# A two-helix minibinder on a UbiC transcription regulator-associated domain

The starting design was a 64-residue minibinder with two helices, set against a UbiC transcription regulator-associated domain-containing protein from unclassified Candidatus Rokubacteria.

Target sequence: MLYRHAGRGTFSTPTPGGGDRKLRVIGSVGDMVAMGEETWFKLLSREVVPVPANIAQALRLPPGSTAFRVVGVRHADNGPFQHVTAYVPEAIGRALSDEDLSKTSMIGAIERHFATSIKFMEQVTEATLAPRHVAELLQIRPRTPLLLFERTYFALSGEPVEHAQTYQTSRRYPYRMVLSRAERRS

Starting binder: HKTRKEREMDNEKALVILQAAADAYNALVDAAANSDDAEYAERVERMMETIIDEAFELVERLRQ

Here is the predicted structure of the unmutated complex.
Amino acid sequence: MLYRHAGRGTFSTPTPGGGDRKLRVIGSVGDMVAMGEETWFKLLSREVVPVPANIAQALRLPPGSTAFRVVGVRHADNGPFQHVTAYVPEAIGRALSDEDLSKTSMIGAIERHFATSIKFMEQVTEATLAPRHVAELLQIRPRTPLLLFERTYFALSGEPVEHAQTYQTSRRYPYRMVLSRAERRS
Amino acid sequence: HKTRKEREMDNEKALVILQAAADAYNALVDAAANSDDAEYAERVERMMETIIDEAFELVERLRQ
């Protein structure tokens, strides 16, 4: 396991309503490293889709907008442990290659391609029962209890750059949040 | 060799454990996010990670 500790967190004013659940973003490189050096993302689909109203709101997109949707499953040596559905603004998603999505975190790829850093993240966590299609992909029984993370990442500009839904199983490898590397490099 | 009913009971217990961990995790987000004290924030984040890891450990033991 590779662990990296960023020297400080940067916080912003809470967003009204759900924004009270902000979590400090600890570096996009840290997301990949914190999940272990031997994880990889099996990309299942990437396409431009009409966004559900709640996703449009999270991304501050006009009603009726489309966004780039990525679906995949993250694996470790002992098998799949996360099912991810991520939405990004179309321009951002079009800049990302399949290799970016398979070998690095989406956030890391965004930071590299757009020369930016993530300022903060809003997150809500809940326990839920695995939907059948998620369970099949994670190689668990339908209705297996999982954690569901819903995250929205915001760039230094304050603009949202990704909204993700992640189902996570008990097969999770040890992982630590890493404080932002961009702020430490100055 | 658990039956369907036994698996459903285990899932119900596991859901309770995981929801308690999720509630604790969510409650700590603001404490970690709003602190200017880096050591305090790091310790809160470690606690958040530990809560999730322990919840999954309990769920795994429940199902064995």

The first helix lay along a target strand, with binder Leu15, Gln19, Ala22, Tyr25 and Asn26 following the stretch from target Leu129 to Gln123. The second helix placed binder Phe56 against target Leu147, Thr169 and Ser170, flanked by polar contacts from binder Asp53 and Glu60.

All structures and binding outcomes described here came from computational prediction, not from measurement. Each round altered the best design so far, called the template. Changes always refer to the binder, and target residues are identified as such.

## The rim and the second helix

Round 1 changed aspartate 30 to methionine, glutamate 49 to proline and isoleucine 52 to threonine. The predicted bond with the target was about as strong as the template's. Positions 30 and 49 let go of target Asp20 and Arg176, while Thr52 still reached target Leu147. The two lost contacts seemed dispensable, although a new salt bridge from binder Asp53 to target Arg171 may have compensated. The template was kept.

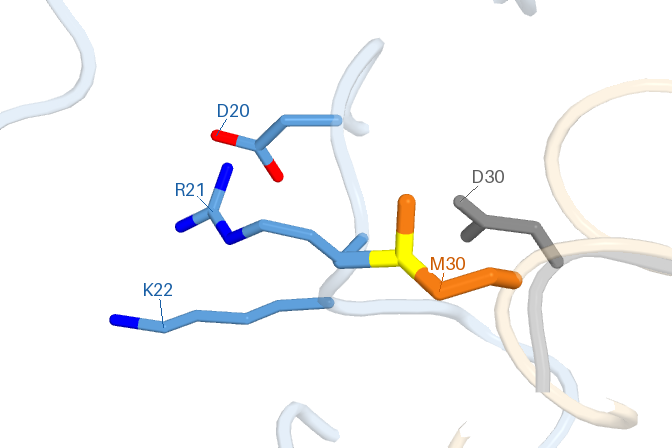
Aspartate 30 to methionine near target Asp20, Arg21 and Lys22, with the old side chain gray, the new one orange and target residues blue. The close-ups each come from a single predicted structure, whose polar contacts are dashed; a bond that most other predictions lack is treated as absent in the text.

Round 2 changed glutamine 19 to valine and phenylalanine 56 to glutamine. In silico, affinity fell far below the template's, and no reliable placement emerged. Valine could not reproduce Gln19's side-chain hydrogen bond to the backbone of target Ala127, and glutamine replaced the ring against target Leu147 with a polar amide. Either loss could have contributed, and both changes were dropped.

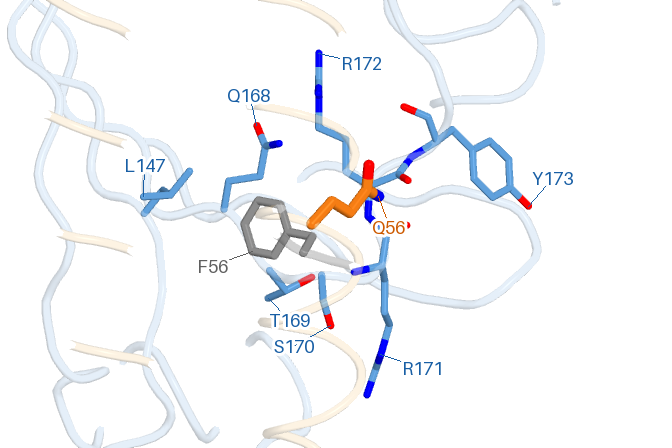
Phenylalanine 56 to glutamine, laid onto the earlier pose, beside target Leu147 and Gln168 to Tyr173.

Round 3 changed arginine 7 to aspartate and asparagine 34 to phenylalanine. The variant was expected to bind about as well as the template, which stayed. Asp7 removed a like-charge pairing with target Arg141 but hardly reached that residue, and Phe34 found target Leu2. Both sites appeared too peripheral to matter much.

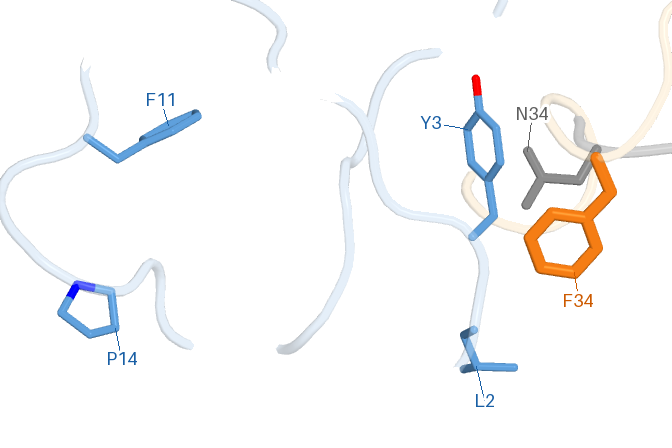
Asparagine 34 to phenylalanine near target Leu2, Tyr3, Phe11 and Pro14.

## The first helix and the target strand

Round 4 changed leucine 15 to phenylalanine and serine 35, in the connecting loop, to glycine. The predicted effect was neutral, and neither was retained. The ring kept leucine's contacts with target Ala127, Thr128 and Leu129 and added target Pro145, while position 35 stayed off the interface. Binder Asn11 and Gln19 lost hydrogen bonds to the target backbone, perhaps cancelling the extra packing.

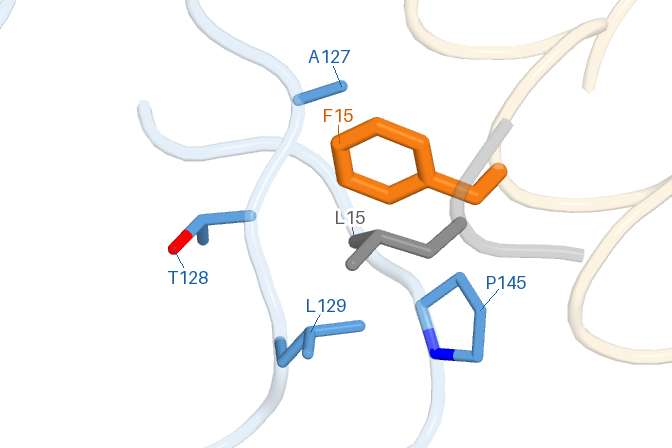
Leucine 15 to phenylalanine among target Ala127, Thr128, Leu129 and Pro145.

Round 5 changed leucine 15 to glycine and alanine 22 to isoleucine. The modelled interaction was far weaker than the template's, with no trustworthy pose, and the variant was discarded. Glycine removed a nonpolar contact and tends to destabilize helices. Isoleucine put branched bulk where a methyl group had met target Thr125 and Glu126, so a cavity and a clash were both plausible.

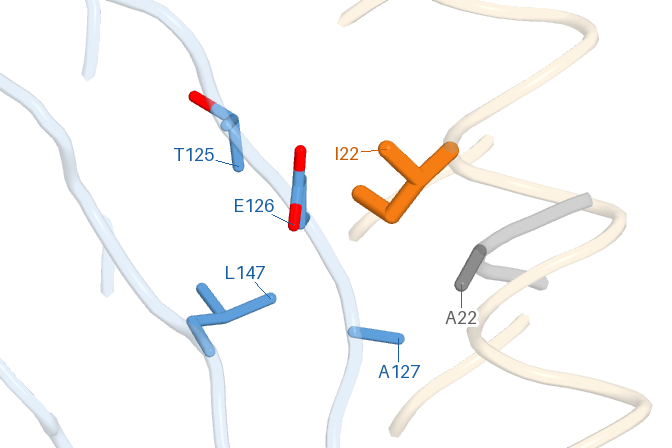
Alanine 22 to isoleucine beside target Thr125, Glu126, Ala127 and Leu147.

Round 6 changed asparagine 11 to aspartate and alanine 33 to lysine. Computed affinity improved, and the variant became the template. Position 11 traded a hydrogen bond to the backbone of target Arg143 for a salt bridge with target Arg141, while position 33 lost touch with target Phe11. Charge complementarity was a likely contributor, though the binder also shifted and neither change was tested alone.

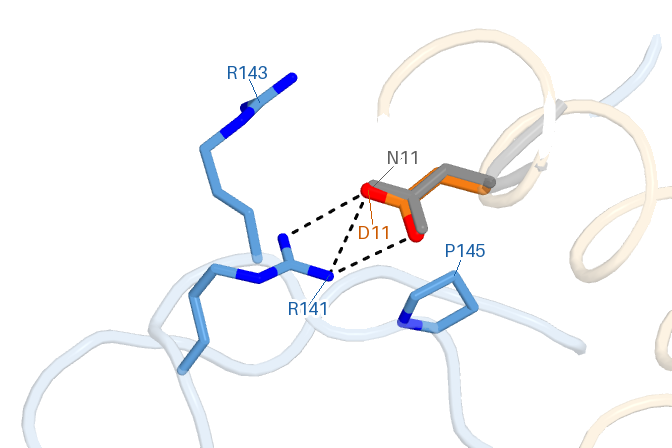
Asparagine 11 to aspartate near target Arg141, Arg143 and Pro145, with the old binder laid onto the new pose.

Round 7 changed alanine 22 to phenylalanine, aspartate 36 to glycine and aspartate 53 to serine. The variant was predicted to bind far less tightly, could not be placed with confidence, and was set aside. Asp36 had only grazed the target, but Asp53 had formed salt bridges with target Arg171 and Arg172 that serine could not replace. As in round 5, a larger residue at position 22 may have held the helix off the strand.

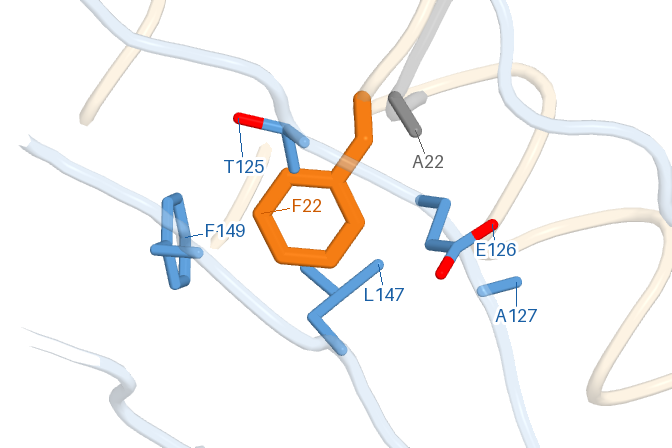
Alanine 22 to phenylalanine, laid onto the earlier pose, beside target Thr125 to Ala127, Leu147 and Phe149.

Round 8 changed leucine 15 to phenylalanine, glutamate 49 to asparagine and isoleucine 52 to leucine. The prediction was an improvement, and all three entered the template. Phe15 covered the same target residues that leucine now did, and Asn49 made no lasting contact. Position 52 moved from target Leu147 to Phe149, and binder Phe56 and Val59 gained target Gln168 and Ser170, respectively. Since Phe15 had brought no net gain in round 4, a reseated second helix was a plausible explanation.

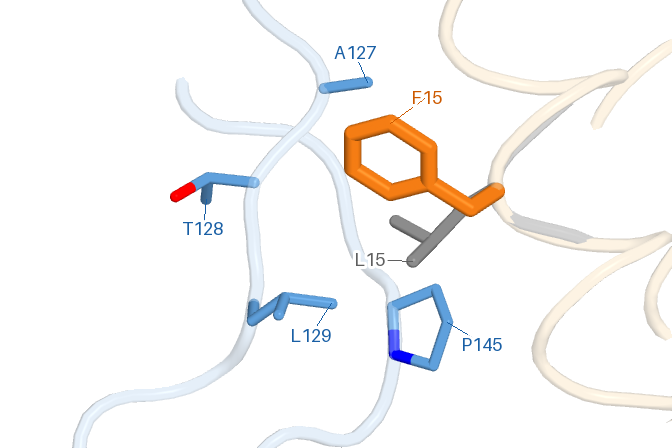
Leucine 15 to phenylalanine at target Ala127 to Leu129 and Pro145, with the old binder laid onto the new pose.

## The facing ends of the helices

Round 9 changed valine 29 to glutamate, aspartate 53 to asparagine and glutamine 64 to alanine. Predicted binding was weaker than in the template, which was retained. Glu29 gained a salt bridge with target Arg24, position 53 went from brushing target Arg172 to brushing Pro174 and Tyr175, and position 64 remained free. These contacts did not explain the decline.

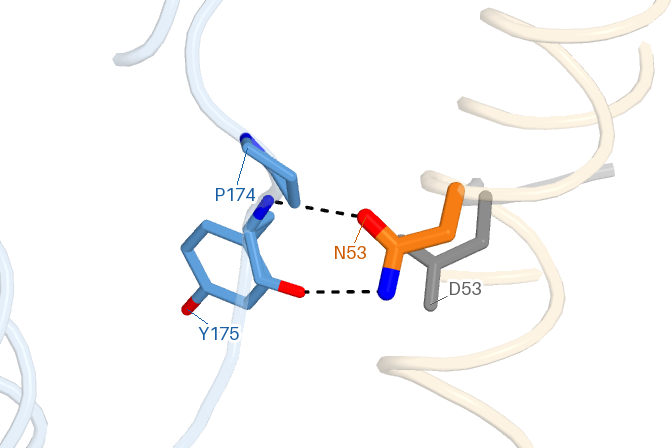
Aspartate 53 to asparagine near target Pro174 and Tyr175, with the old binder laid onto the new pose.

Round 10 changed tyrosine 25 to alanine, alanine 32 to methionine and asparagine 34 to alanine. In silico, affinity rose, and this variant became the template. Position 25 gave up most of its contact with target Gln123 and Thr125, and the other two sites made none. Meanwhile binder Asp53 and Phe56 both engaged target Tyr173, the former through a hydrogen bond. Removing the bulky tyrosine may have let the helices settle differently.

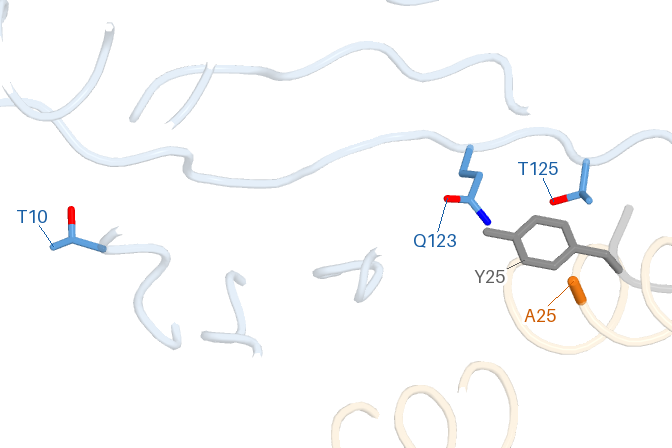
Tyrosine 25 to alanine near target Thr10, Gln123 and Thr125.

Round 11 changed glutamate 45 to asparagine and aspartate 53 to asparagine. The variant was expected to match the template and did not replace it. Position 45 exchanged a hydrogen bond to the backbone of target Gly27 for contact with target Met177 and Leu179. Position 53 moved its hydrogen bond from target Tyr173 to the backbone of Tyr175, suggesting that this region offered interchangeable partners.

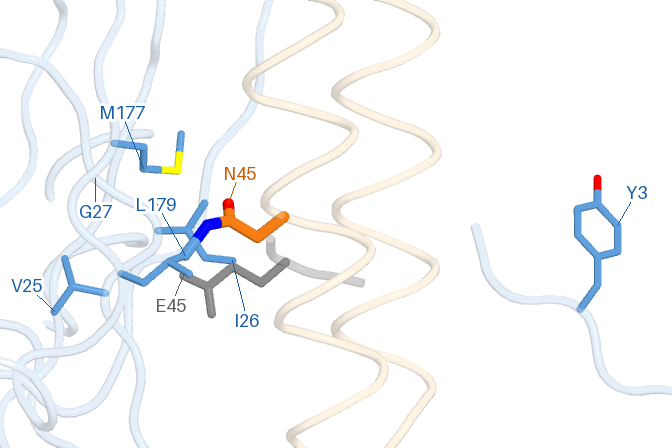
Glutamate 45 to asparagine near target Val25 to Gly27, Met177 and Leu179.

## The second helix and the target loops

Round 12 changed lysine 33 to valine, aspartate 37 to glutamine and phenylalanine 56 to methionine. The predicted result was a large setback, and the template stood. Positions 33 and 37 were off the interface before and after. Met56 kept target Leu147, Gln168 and Ser170 but lost target Val29, Thr169 and Tyr173, and binder Asp53 also released that tyrosine. A flexible chain probably filled this site less well than a flat ring.

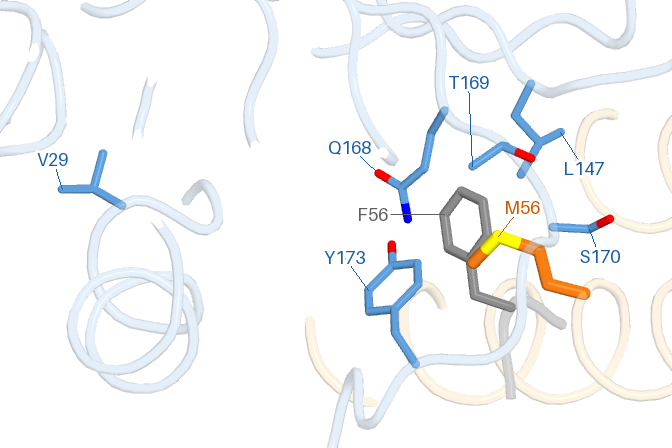
Phenylalanine 56 to methionine among target Val29, Leu147, Gln168 to Ser170 and Tyr173.

Round 13 changed glutamate 42 to aspartate and leucine 52 to glutamine. The modelled bond was weaker than the template's, so neither was kept. Position 42 lost only a glancing contact with target Thr13. Position 52 left target Val29 for Phe149, and its long polar side chain probably suited these nonpolar neighbours poorly, although the shorter threonine had been tolerated in round 1.

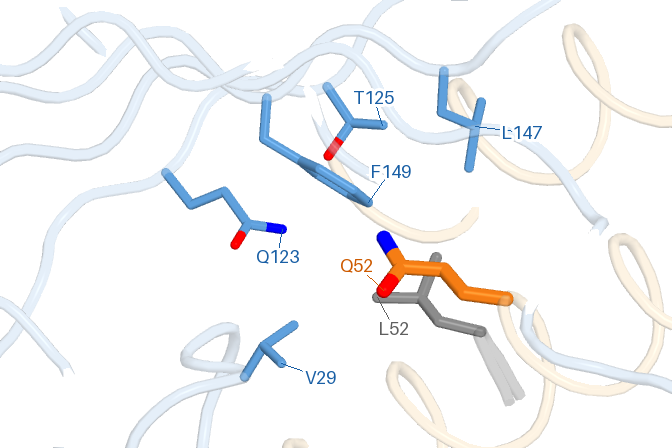
Leucine 52 to glutamine near target Val29, Leu147 and Phe149.

Round 14 changed glutamate 45 to phenylalanine, phenylalanine 56 to lysine and glutamate 60 to phenylalanine. Computed affinity declined, and the variant was dropped. The new rings at 45 and 60 met target Val25 and Ile26, and target Ser170 to Arg172, respectively, at the cost of two hydrogen bonds. Lys56 lost the same partners as methionine had and brought positive charge near an arginine-bearing loop. The added rings may have offset only part of that loss.

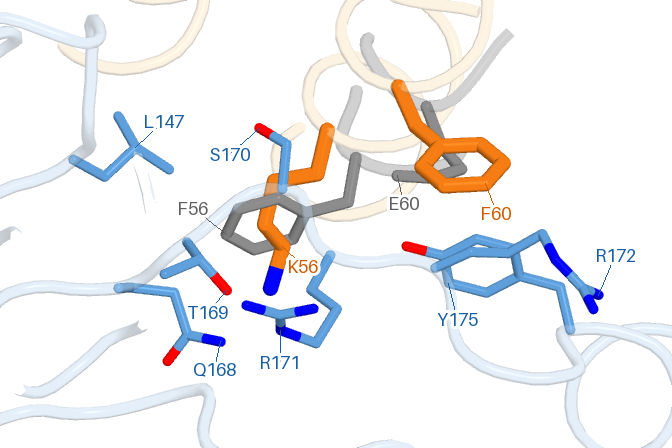
Phenylalanine 56 to lysine and glutamate 60 to phenylalanine beside target Leu147 and Gln168 to Arg172.

Round 15 changed phenylalanine 15 to isoleucine, methionine 32 to phenylalanine and phenylalanine 56 to tyrosine. The variant was predicted to bind much less tightly and was not adopted. Ile15 lost target Leu129, and position 32 remained out of contact. Tyr56 hydrogen-bonded to the backbone of target Leu147 and Gln168 but left target Val29 and Tyr173. Accommodating the hydroxyl may have displaced the ring, though the loss at position 15 could also have mattered.

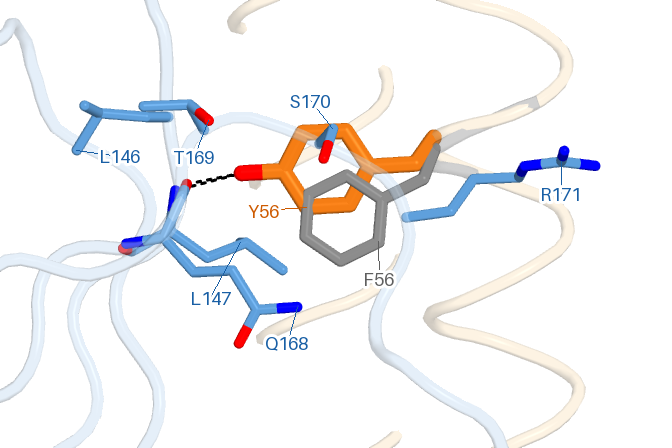
Phenylalanine 56 to tyrosine near target Leu146, Leu147 and Gln168 to Arg171, with the old binder laid onto the new pose.

Round 16 changed arginine 7 to isoleucine, valine 29 to glutamate and glutamate 45 to asparagine. The predicted effect was neutral, leaving the template in place. Ile7 removed the like-charge pairing with target Arg141, Glu29 hydrogen-bonded to the backbone of target Gln123, and Asn45 gave up the bond to target Gly27. Binder Asp53 and Phe56 also lost target Tyr173, so that contact was apparently replaceable.

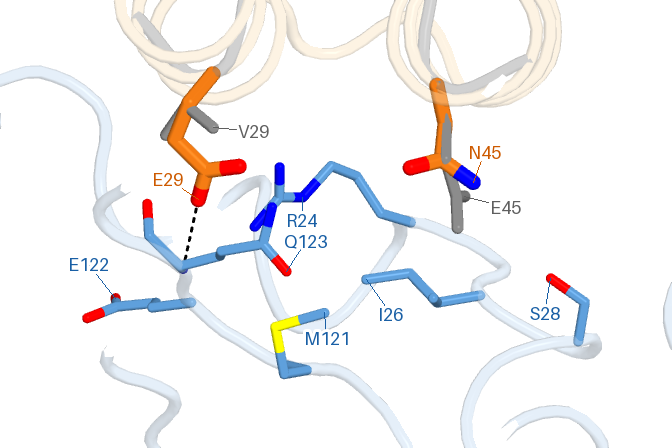
Glutamate 45 to asparagine and valine 29 to glutamate near target Arg24, Ser28, Glu122 and Gln123, with the old binder laid onto the new pose.

Round 17 changed glutamate 45 to asparagine, glutamate 57 to alanine and glutamate 60 to methionine. The modelled bond was about as strong as the template's, and the changes were not kept. Hydrogen bonds to target Gly27 and Ser170 disappeared, as did Glu57's salt bridge with target Arg181. Ala57 and Met60 both rested against target Tyr173, and this nonpolar contact may have made up the difference.

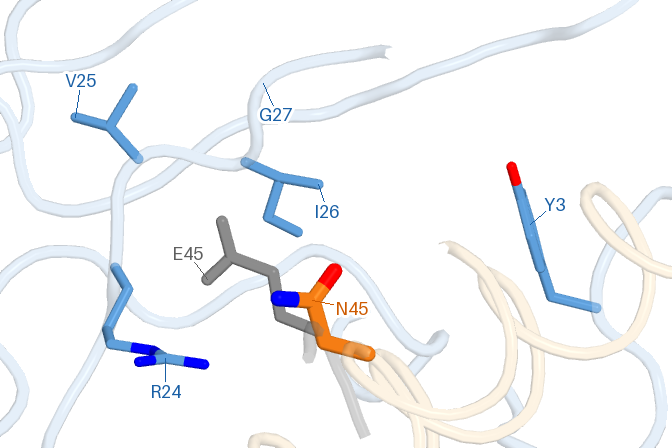
Glutamate 45 to asparagine near target Tyr3 and Arg24 to Gly27.

## The whole interface

The best design was that of round 10, which had a confidently modelled interface and was predicted to bind far better than the start. It carried Asp11, Phe15, Ala25, Met32, Lys33, Ala34, Asn49 and Leu52.

Final binder: HKTRKEREMDDEKAFVILQAAADAANALVDAMKASDDAEYAERVERMMNTILDEAFELVERLRQ

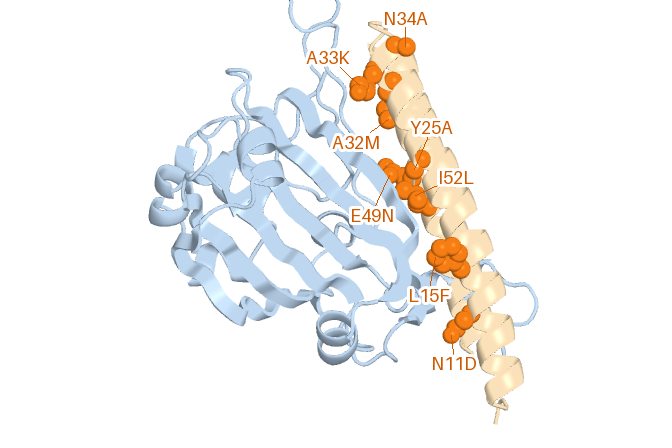
The final complex, with the target pale blue, the binder pale orange and side chains that differ from the start as orange spheres.

Because changes always came in groups, preferences at single positions remained inferences. On the first helix, the predictions favored leucine or phenylalanine at position 15, over target Ala127 to Leu129, and small residues at 22 and probably 25, against target Thr125. Binder Leu18, lying on target Pro145 to Leu147, and Asn26, bonded to the backbone of target Thr125, were never varied. Aspartate at 11 accompanied a gain, although its salt bridge was absent from the final model.

On the second helix, the predictions favored phenylalanine at 56, between target Val29, Leu147 and the stretch from Gln168 to Tyr173, supported by leucine at 52 and a hydrogen-bonding residue at 53. Positions 7, 45, 57 and 60 were more forgiving, and extra salt bridges or rings at the rim brought no reliable gain. The predictions argued most strongly against enlarging Ala22, placing glycine or isoleucine at 15, or replacing Phe56, even with tyrosine.